The target was the ABC transporter domain of CydC from Escherichia coli: LTLRDVQFTYPEQSQQALKGISLQVNAGEHIAILGRTGCGKSTLLQQLTRAWDPQQGEILLNDSPIASLNEAALRQTISVVPQRVHLFSATLRDNLLLASPGSSDEALSEILRRVGLEKLLEDAGLNSWLGEGGRQLSGGELRRLAIARALLHDAPLVLLDEPTEGLDATTESQILELLAEMMREKTVLMVTHRLRGLSRFQQIIVMDNGQIIEQGTHAELLARQGRYYQFKQG

The starting binder was a nanobody, numbered here sequentially along its chain: ELQLVESGGGLVQAGGSLTVSCAASGRTFIINYMGWSRQAPGKERELVAVISGGGRTIYADTVKGRFTISRDNAKNTLYLQMNSLKPEDTAMYYCAAYPPWGGKTEYWGQGTQVTVSG

Here is the predicted structure of the unmutated complex.
């Protein structure tokens, strides 16, 4: 994944949301993007999923412009673990099959066990109703479900959008451990405003006002005592 | 901002067919889910159908075999083909989008009225 001078302004806005983003992500690398709300990290994810295309610059996947990939190729390459997880008014099976339409019940049950959701298999099993009047899921259970969808999708590039936002410290630690296992042999880009768990990332990108202002490992950025250091102290 | 505009609603006799559509402004939904929900007078909104970017669908039991959801990603348009309509299908039909990004989990259109006379 390569970004070269990516610039973007939303329609009907005068201020650029991305002011020339250049970034290289090699296969198997784990990159974190850290920044406050409004820094451009959500806009960057929208570029990578082609919700918007850049007005200047380019985005390359494996040396091919992302804009030249057909929808099936892009969908096979990228999976997203969203900040807020959708539960559709349907069965547990149907909610999982949206991510992987060909999966067997055995595959779905195994994925649920891997992410720690085996309790959902009690009683009605995969026929458990998740709509109105059905099983309600906690924030931690919802995040585990999103990870299950990503594992079923099994794309080589994984985008994580604020994966632990709003979770208590114990649940956050459990989710971070689960994510660490999922990220093995994957290329990962995580967008966050939280510092917990970033020491394991190969590169940390600090964004502000649509720009990259710092880049390095956890240790390098602490040693520079810049913006990342200030986030750590707060 | 993502905007959803439904159209194609109207009056149809029982047993008839109708197609409603939803235009999404300015966005591709390559990795998104989209869907239709409906709300009859005095009732809560209920899910009718969902389609993934890859074409996988979910239907409510009450519409299976009669309704077909589809999407045209090049035109950013979502369709609902409704066949064998019944008076109980009378409702306001809403288009929804479920983007993977941002803090908002769902976007809704204004709705289009479908009335099935018996």
């Amino acid at each position: 994944l390569t970004l070269r001078d990516v610039q973007f302004t939303y329609p009907e806005q005068s201020q650029q949301a991305l002011k020339g983003i250049s970034l290289q992500v090699n296969a198997g690398e784990h990159i974190a993007i850290l920044g406050r709300t409004g820094c451009g990290k959500s806009t960057l994810l929208q570029q990578l999923t082609r919700a918007w295309d850049p007005q200047q610059g380019e985005i390359l996947l494996n040396d091919s412009p992302i804009a030249s990939l057909n929808e099936a190729a892009l969908r096979q390459t990228i999976s997203v673990v969203p900040q807020r997880v959708h539960l559709f008014s349907a069965t547990l099976r149907d909610n999982l099959l949206l991510a992987s339409p060909g999966s067997s019940d055995e595959a779905l049950s195994e994925i649920l066990r891997r992410v720690g959701l085996e309790k959902l298999l009690e009683d009605a099993g995969l026929n458990s109703w998740l709509g109105e009047g059905g099983r309600q899921l906690s924030g931690g259970e919802l995040r585990r479900l999103a990870i299950a969808r990503a594992l079923l999708h099994d794309a080589p590039l994984v985008l994580l959008d604020e994966p632990t936002e709003g979770l208590d410290a114990t649940t956050e630690s459990q989710i971070l451990e689960l994510l660490a296992e999922m990220m093995r042999e994957k290329t990962v880009l995580m967008v966050t405003h939280r510092l917990r768990g970033l020491s394991r990332f190969q590169q940390i990108i600090v964004m502000d006002n649509g720009q990259i202002i710092e880049q390095g490992t956890h240790a390098e950025l602490l040693a520079r005592q810049g913006r990342y250091y200030q986030f750590k102290q707060g | 901002e993502l905007q959803l505009v439904e159209s194609g609603g109207g009056l149809v006799q029982a047993g008839g067919s109708l197609t409603v559509s939803c235009a999404a402004s300015g966005r591709t939904f390559i990795i998104n889910y989209m869907g239709w929900s409906r709300q009859a007078p005095g009732k809560e909104r209920e899910l009718v159908a969902v389609i993934s970017g890859g074409g996988r669908t979910i239907y409510a039991d009450t519409v299976k075999g009669r309704f077909t959801i589809s999407r045209d990603n090049a035109k950013n348009t979502l369709y609902l083909q409704m066949n064998s309509l019944k008076p109980e299908d009378t409702a306001m039909y809403y288009c929804a989008a479920y983007p993977p990004w941002g803090g908002k989990t769902e976007y809704w259109g204004q709705g289009t009225q479908v009335t099935v006379s018996g």

The site combined helices, loops and strands of the target. On one side, F88 and L98 offered a hydrophobic surface, with H86 and D94 nearby. On the other, T49, A51 and L74 lay among the charged R50, E71 and R75. All the structures and binding effects we will go through came from a prediction model, and none was measured in a laboratory. Each candidate was built on the best design so far, which I'll call the baseline.

The first mutation, I30->G in CDR1, was predicted to make the nanobody bind more tightly. Isoleucine had rested against target R50 and L74, with a backbone hydrogen bond to R75, whereas glycine only grazed target T49. Those lost contacts do not explain the gain, but G30 entered the baseline.

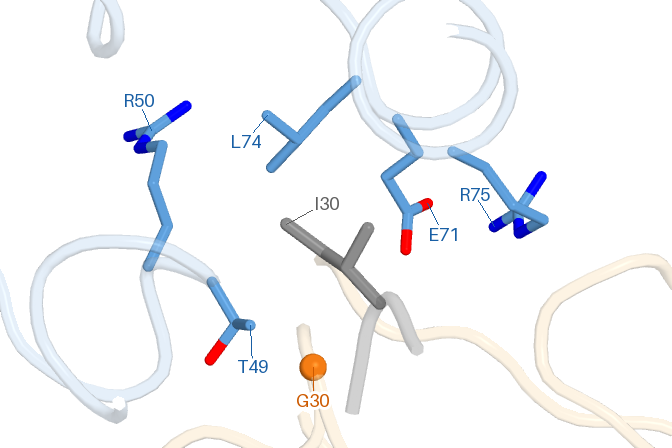
Binder I30->G near target T49, R50, L74 and R75, with the old side chain in gray, the new in orange and target residues in blue. Dashes in these pictures mark polar contacts in a single prediction; the text goes by what most predictions agree on, which may be fewer bonds.

Combining R27->D and Y33->L, both in CDR1, gave a far lower predicted affinity. Arginine had made a salt bridge to target D53 and a hydrogen bond to the backbone of R50. Aspartate lost both and put a negative charge beside D53. Leucine kept tyrosine's contacts with target F88 and L98. Repulsion may have contributed, but the two mutations were not separated.

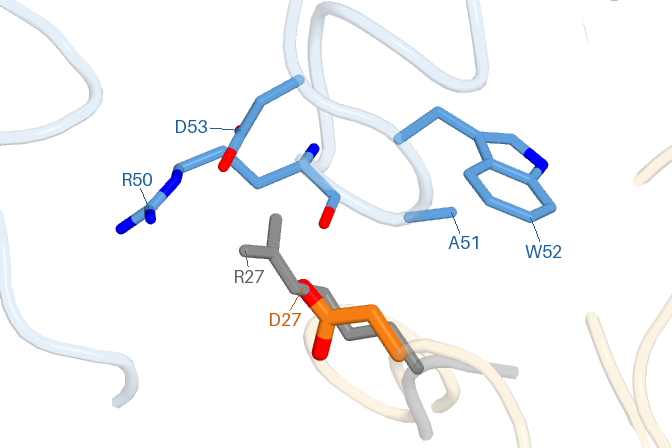
Binder R27->D with target R50, A51, W52 and D53.

The next candidate paired R27->T with P100->T in CDR3, and it ranked worse. Binder T27 merely brushed target A51, giving up the salt bridge and hydrogen bond, while T100 still met target V80 as proline had. The contacts pointed toward position 27, although losing proline's rigidity could also have mattered.

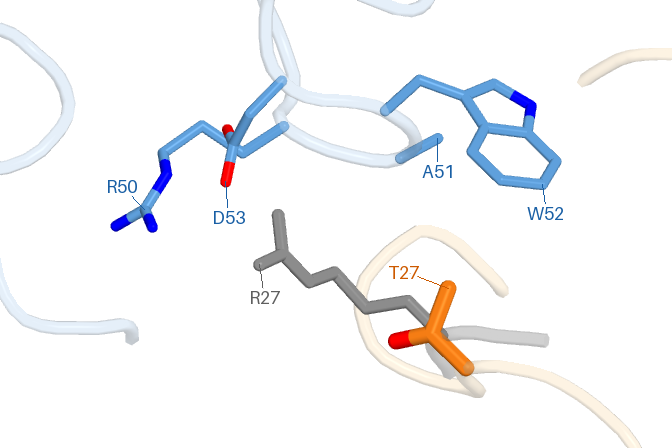
Binder R27->T beside target R50, A51 and D53.

With Y33->R alone, the modelled interaction got weaker. Arginine retained the contact with target F88, lost the one with L98, and came close to target R149. A hydrophobic patch bordered by a positive charge probably suited a neutral aromatic ring better than another positive charge.

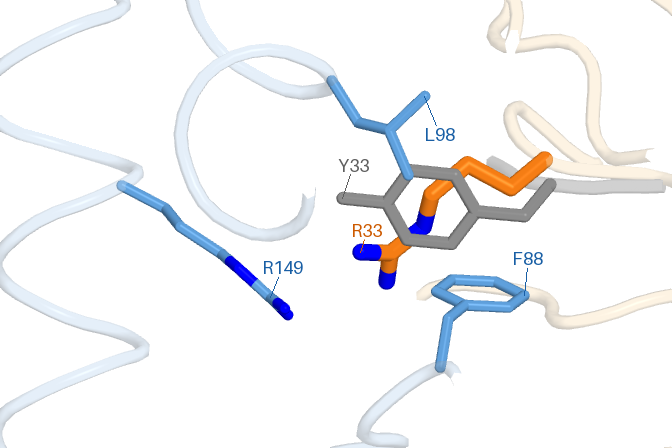
Binder Y33->R with target F88, L98 and R149.

Over in CDR2, R56->Y raised the predicted affinity. Arginine had lain against target L98 and P101 and hydrogen-bonded to the backbone of L97. Tyrosine packed against all of these and formed a hydrogen bond to target D94. Its broad ring plausibly fitted the nonpolar surface better, and Y56 joined G30 in the baseline.

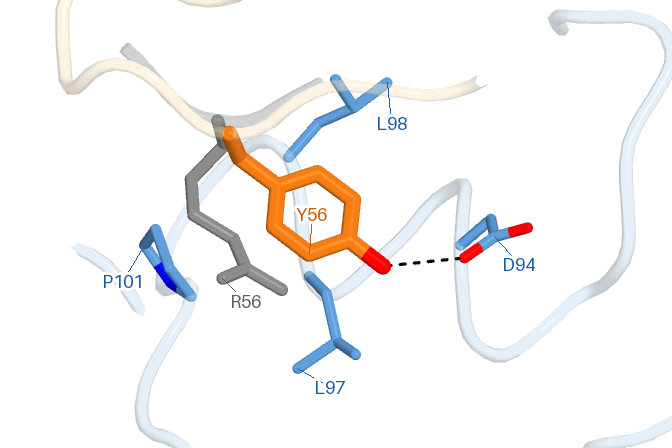
Binder R56->Y among target D94, L97, L98 and P101.

A candidate carrying Y33->L together with G53->W in CDR2 was predicted to bind more weakly. Leucine again stayed in touch with target F88 and L98. Tryptophan leaned on target R75, but glycine's backbone hydrogen bond to that residue was gone. Either that exchange or the loss of the ring at binder position 33 could have been responsible.

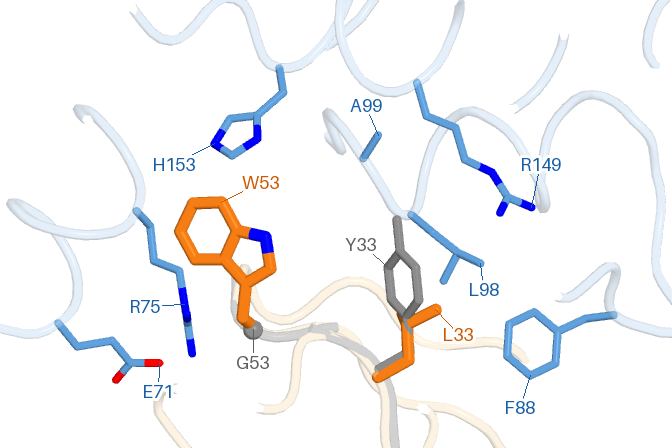
Binder Y33->L and G53->W with target R75, F88, L98 and surrounding residues.

Y56->F, made alongside E106->T in CDR3, left the ranking about the same. Phenylalanine dropped the hydrogen bond to target D94 but preserved the packing on L97, L98 and P101. Binder position 106 had only a glancing contact with target H86 either way. This suggested that the ring at 56 mattered more than its hydroxyl. The baseline stayed as it was.

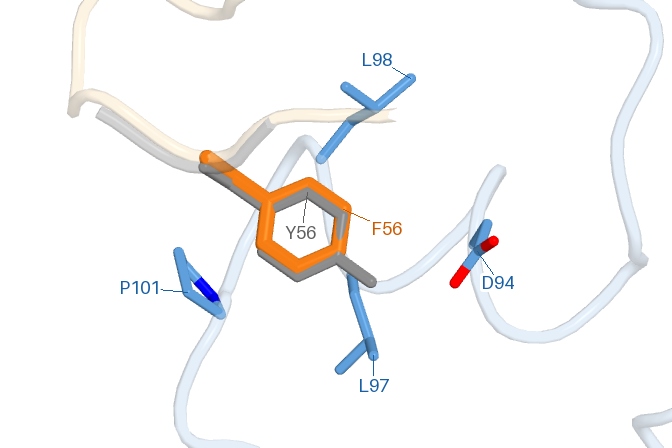
Binder Y56->F beside target D94, L97, L98 and P101.

Two CDR3 mutations, P99->V and G103->E, made little difference to predicted affinity. Valine just reached target H86, where proline had had no steady contact. Glutamate skimmed target Q83 and R84 without glycine's backbone hydrogen bond to R84. Meanwhile, binder T105 and E106 gained contacts with target H86. Gains and losses may have cancelled, and the pair was not adopted.

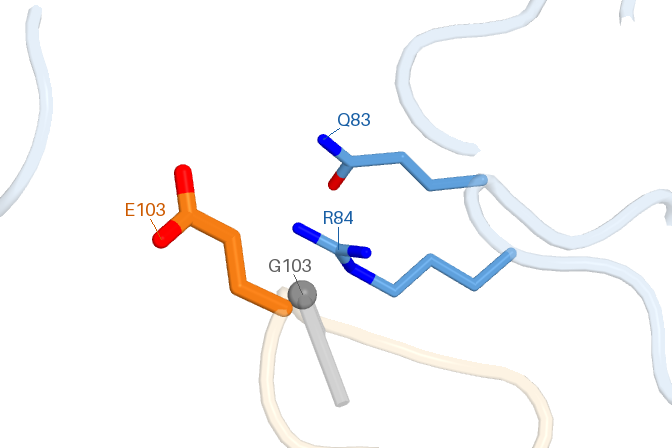
Binder G103->E near target Q83 and R84.

When S52->F and Y56->F were combined in CDR2, the modelled interaction became much weaker. Serine had touched target L98, and the larger F52 reached F88 as well, but binder I58 lost its own contact with L98. Binder F56 again kept its packing without the hydrogen bond. Since Y56->F had been tolerated in another pairing, crowding at position 52 seemed the likelier cause, though S52->F was not tried alone.

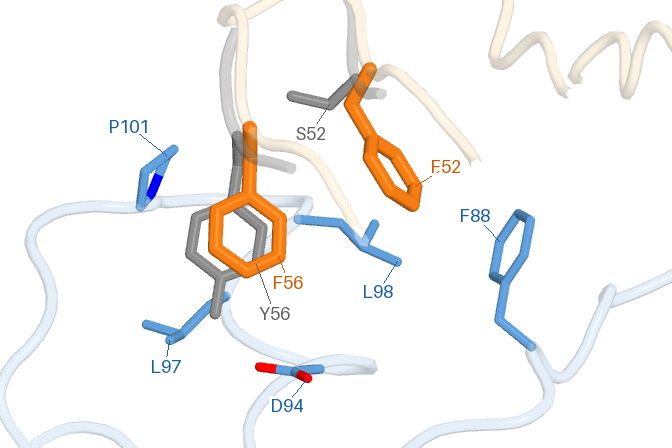
Binder S52->F and Y56->F with target F88, D94, L97, L98 and P101.

Back in CDR1, F29->I ranked worse. Phenylalanine had nestled against target R50, N70, E71 and L74, while isoleucine found no steady partner. The salt bridge from binder R27 and the backbone hydrogen bond from binder G103 also disappeared. The shorter, branched side chain apparently could not span the surface that the flat ring had covered.

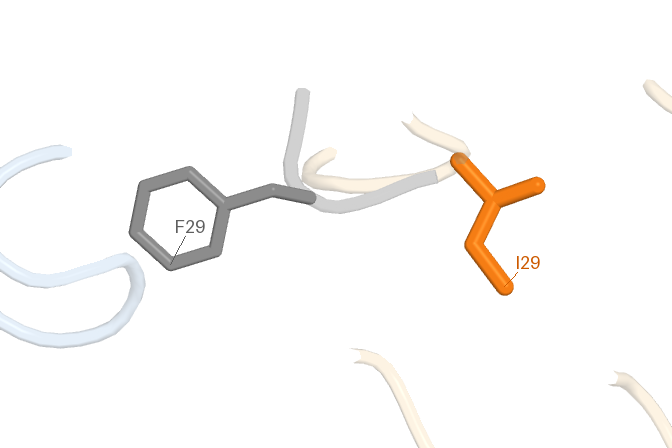
Binder F29->I, with the old binder laid onto the new pose and no target residue close enough to be drawn.

Next door, G30->Y was predicted to bind about as tightly as the baseline. Where glycine had hardly touched the target, tyrosine hydrogen-bonded to the backbone of T49 and packed against T49, E71, L74 and R75. However, binder F29 lost its hold on target E71 and L74. The neighbors seemed to compete for one surface, so more contacts at one position brought no net benefit. Glycine was retained.

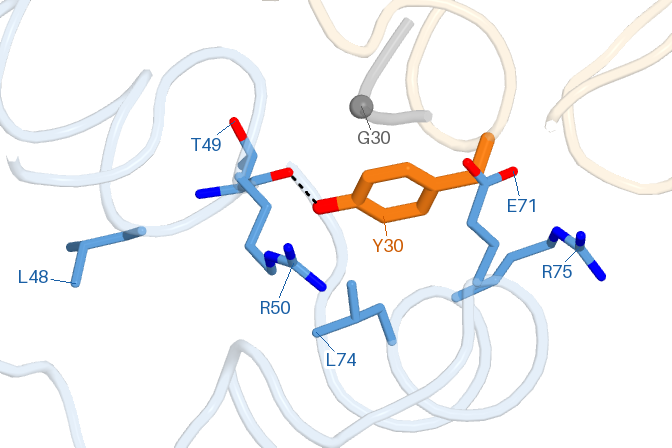
Binder G30->Y near target T49, E71, L74 and R75, with the old binder laid onto the new pose.

Predicted affinity fell with I58->M in CDR2. Both side chains contacted target A90 and D94, but methionine reached F88 in place of L98. Hydrophobic character alone was apparently not enough, and isoleucine's compact, branched shape may have fitted better than a flexible chain.

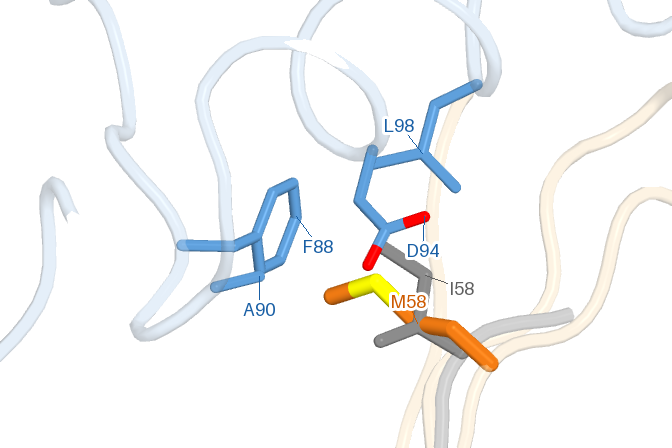
Binder I58->M with target F88, A90, D94 and L98.

The Y56->T candidate was predicted to bind more weakly. Threonine still touched target L98 and P101, but lost the packing on L97 and the hydrogen bond to D94. A new contact between binder V50 and target L98 did not make up the difference. Taken with arginine and phenylalanine, this supported a preference for an aromatic ring at 56.

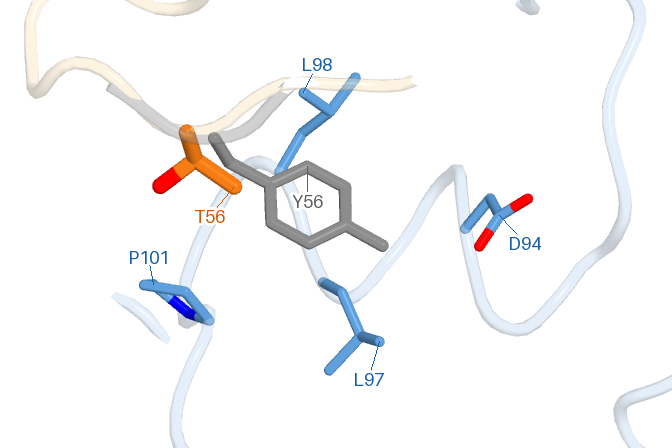
Binder Y56->T among target D94, L97, L98 and P101.

Pairing P99->V with W101->L in CDR3 made the modelled interaction stronger. Tryptophan had lain on target Q46 and A51, whereas leucine settled among L45, Q46, T49, V80 and D161. Valine again brushed target H86, and binder T105 and E106 again gained contacts there. In the binder framework, R71 formed a salt bridge to target E71, while binder R27 lost its salt bridge and G103 its hydrogen bond.

The smaller leucine may have entered a recess that tryptophan could not. P99->V had earlier been part of a neutral pair, which favored that reading without proving it. Both mutations were carried into the baseline.

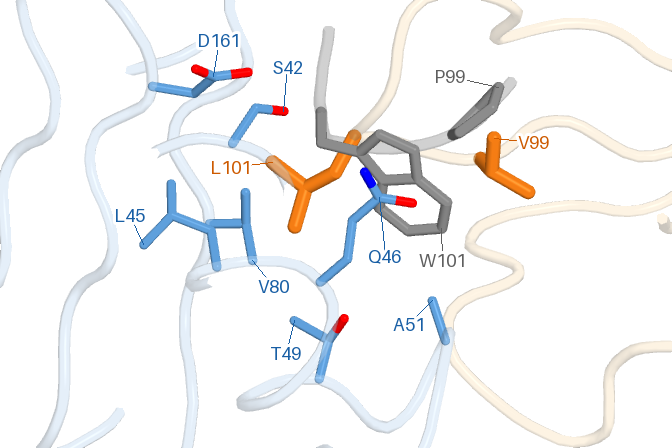
Binder W101->L and P99->V with target L45, Q46, T49, A51, V80 and D161.

Y98->D, also in CDR3, ranked far worse. Tyrosine had packed against the rings of target H86 and F88, but aspartate scarcely reached H86. The contacts from binder T105 and E106 to H86 were lost too. A short, charged side chain probably both uncovered this aromatic patch and removed support for the rest of the loop.

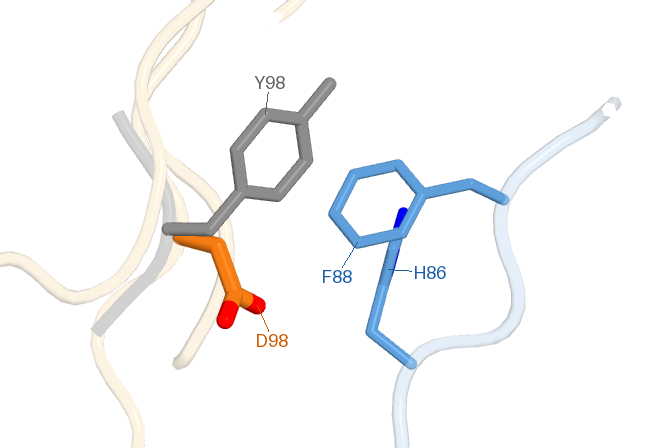
Binder Y98->D beside target H86 and F88.

The best design overall therefore carried I30->G, R56->Y, P99->V and W101->L. It ranked far better than the start, and its interface was predicted with confidence. Its sequence was: ELQLVESGGGLVQAGGSLTVSCAASGRTFGINYMGWSRQAPGKERELVAVISGGGYTIYADTVKGRFTISRDNAKNTLYLQMNSLKPEDTAMYYCAAYVPLGGKTEYWGQGTQVTVSG

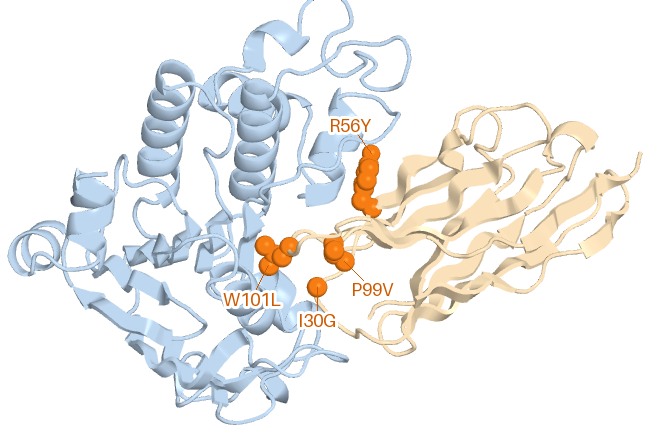
The whole final complex, with the target in pale blue, the binder in pale orange and side chains that differ from the start as orange spheres.

So what did this target want from a binder? The predictions favored aromatic side chains at binder positions 33, 56 and 98, covering the target surface formed by H86, F88, L97, L98 and P101, with a small S52 and a branched I58 alongside. Across the site, they favored the ring of binder F29 against target R50 and L74, with glycine or tyrosine beside it in preference to isoleucine. In CDR3, they preferred a medium-sized aliphatic L101 near target L45 and V80, accompanied by binder V99.

The predictions argued against trading the binder's rings at 29, 33, 56 and 98 for shorter or charged side chains, and against placing a positive charge near target R149. Less certainly, because the evidence came from paired mutations, they also disfavored a negative charge near target D53 and bulky residues at binder positions 52 and 53.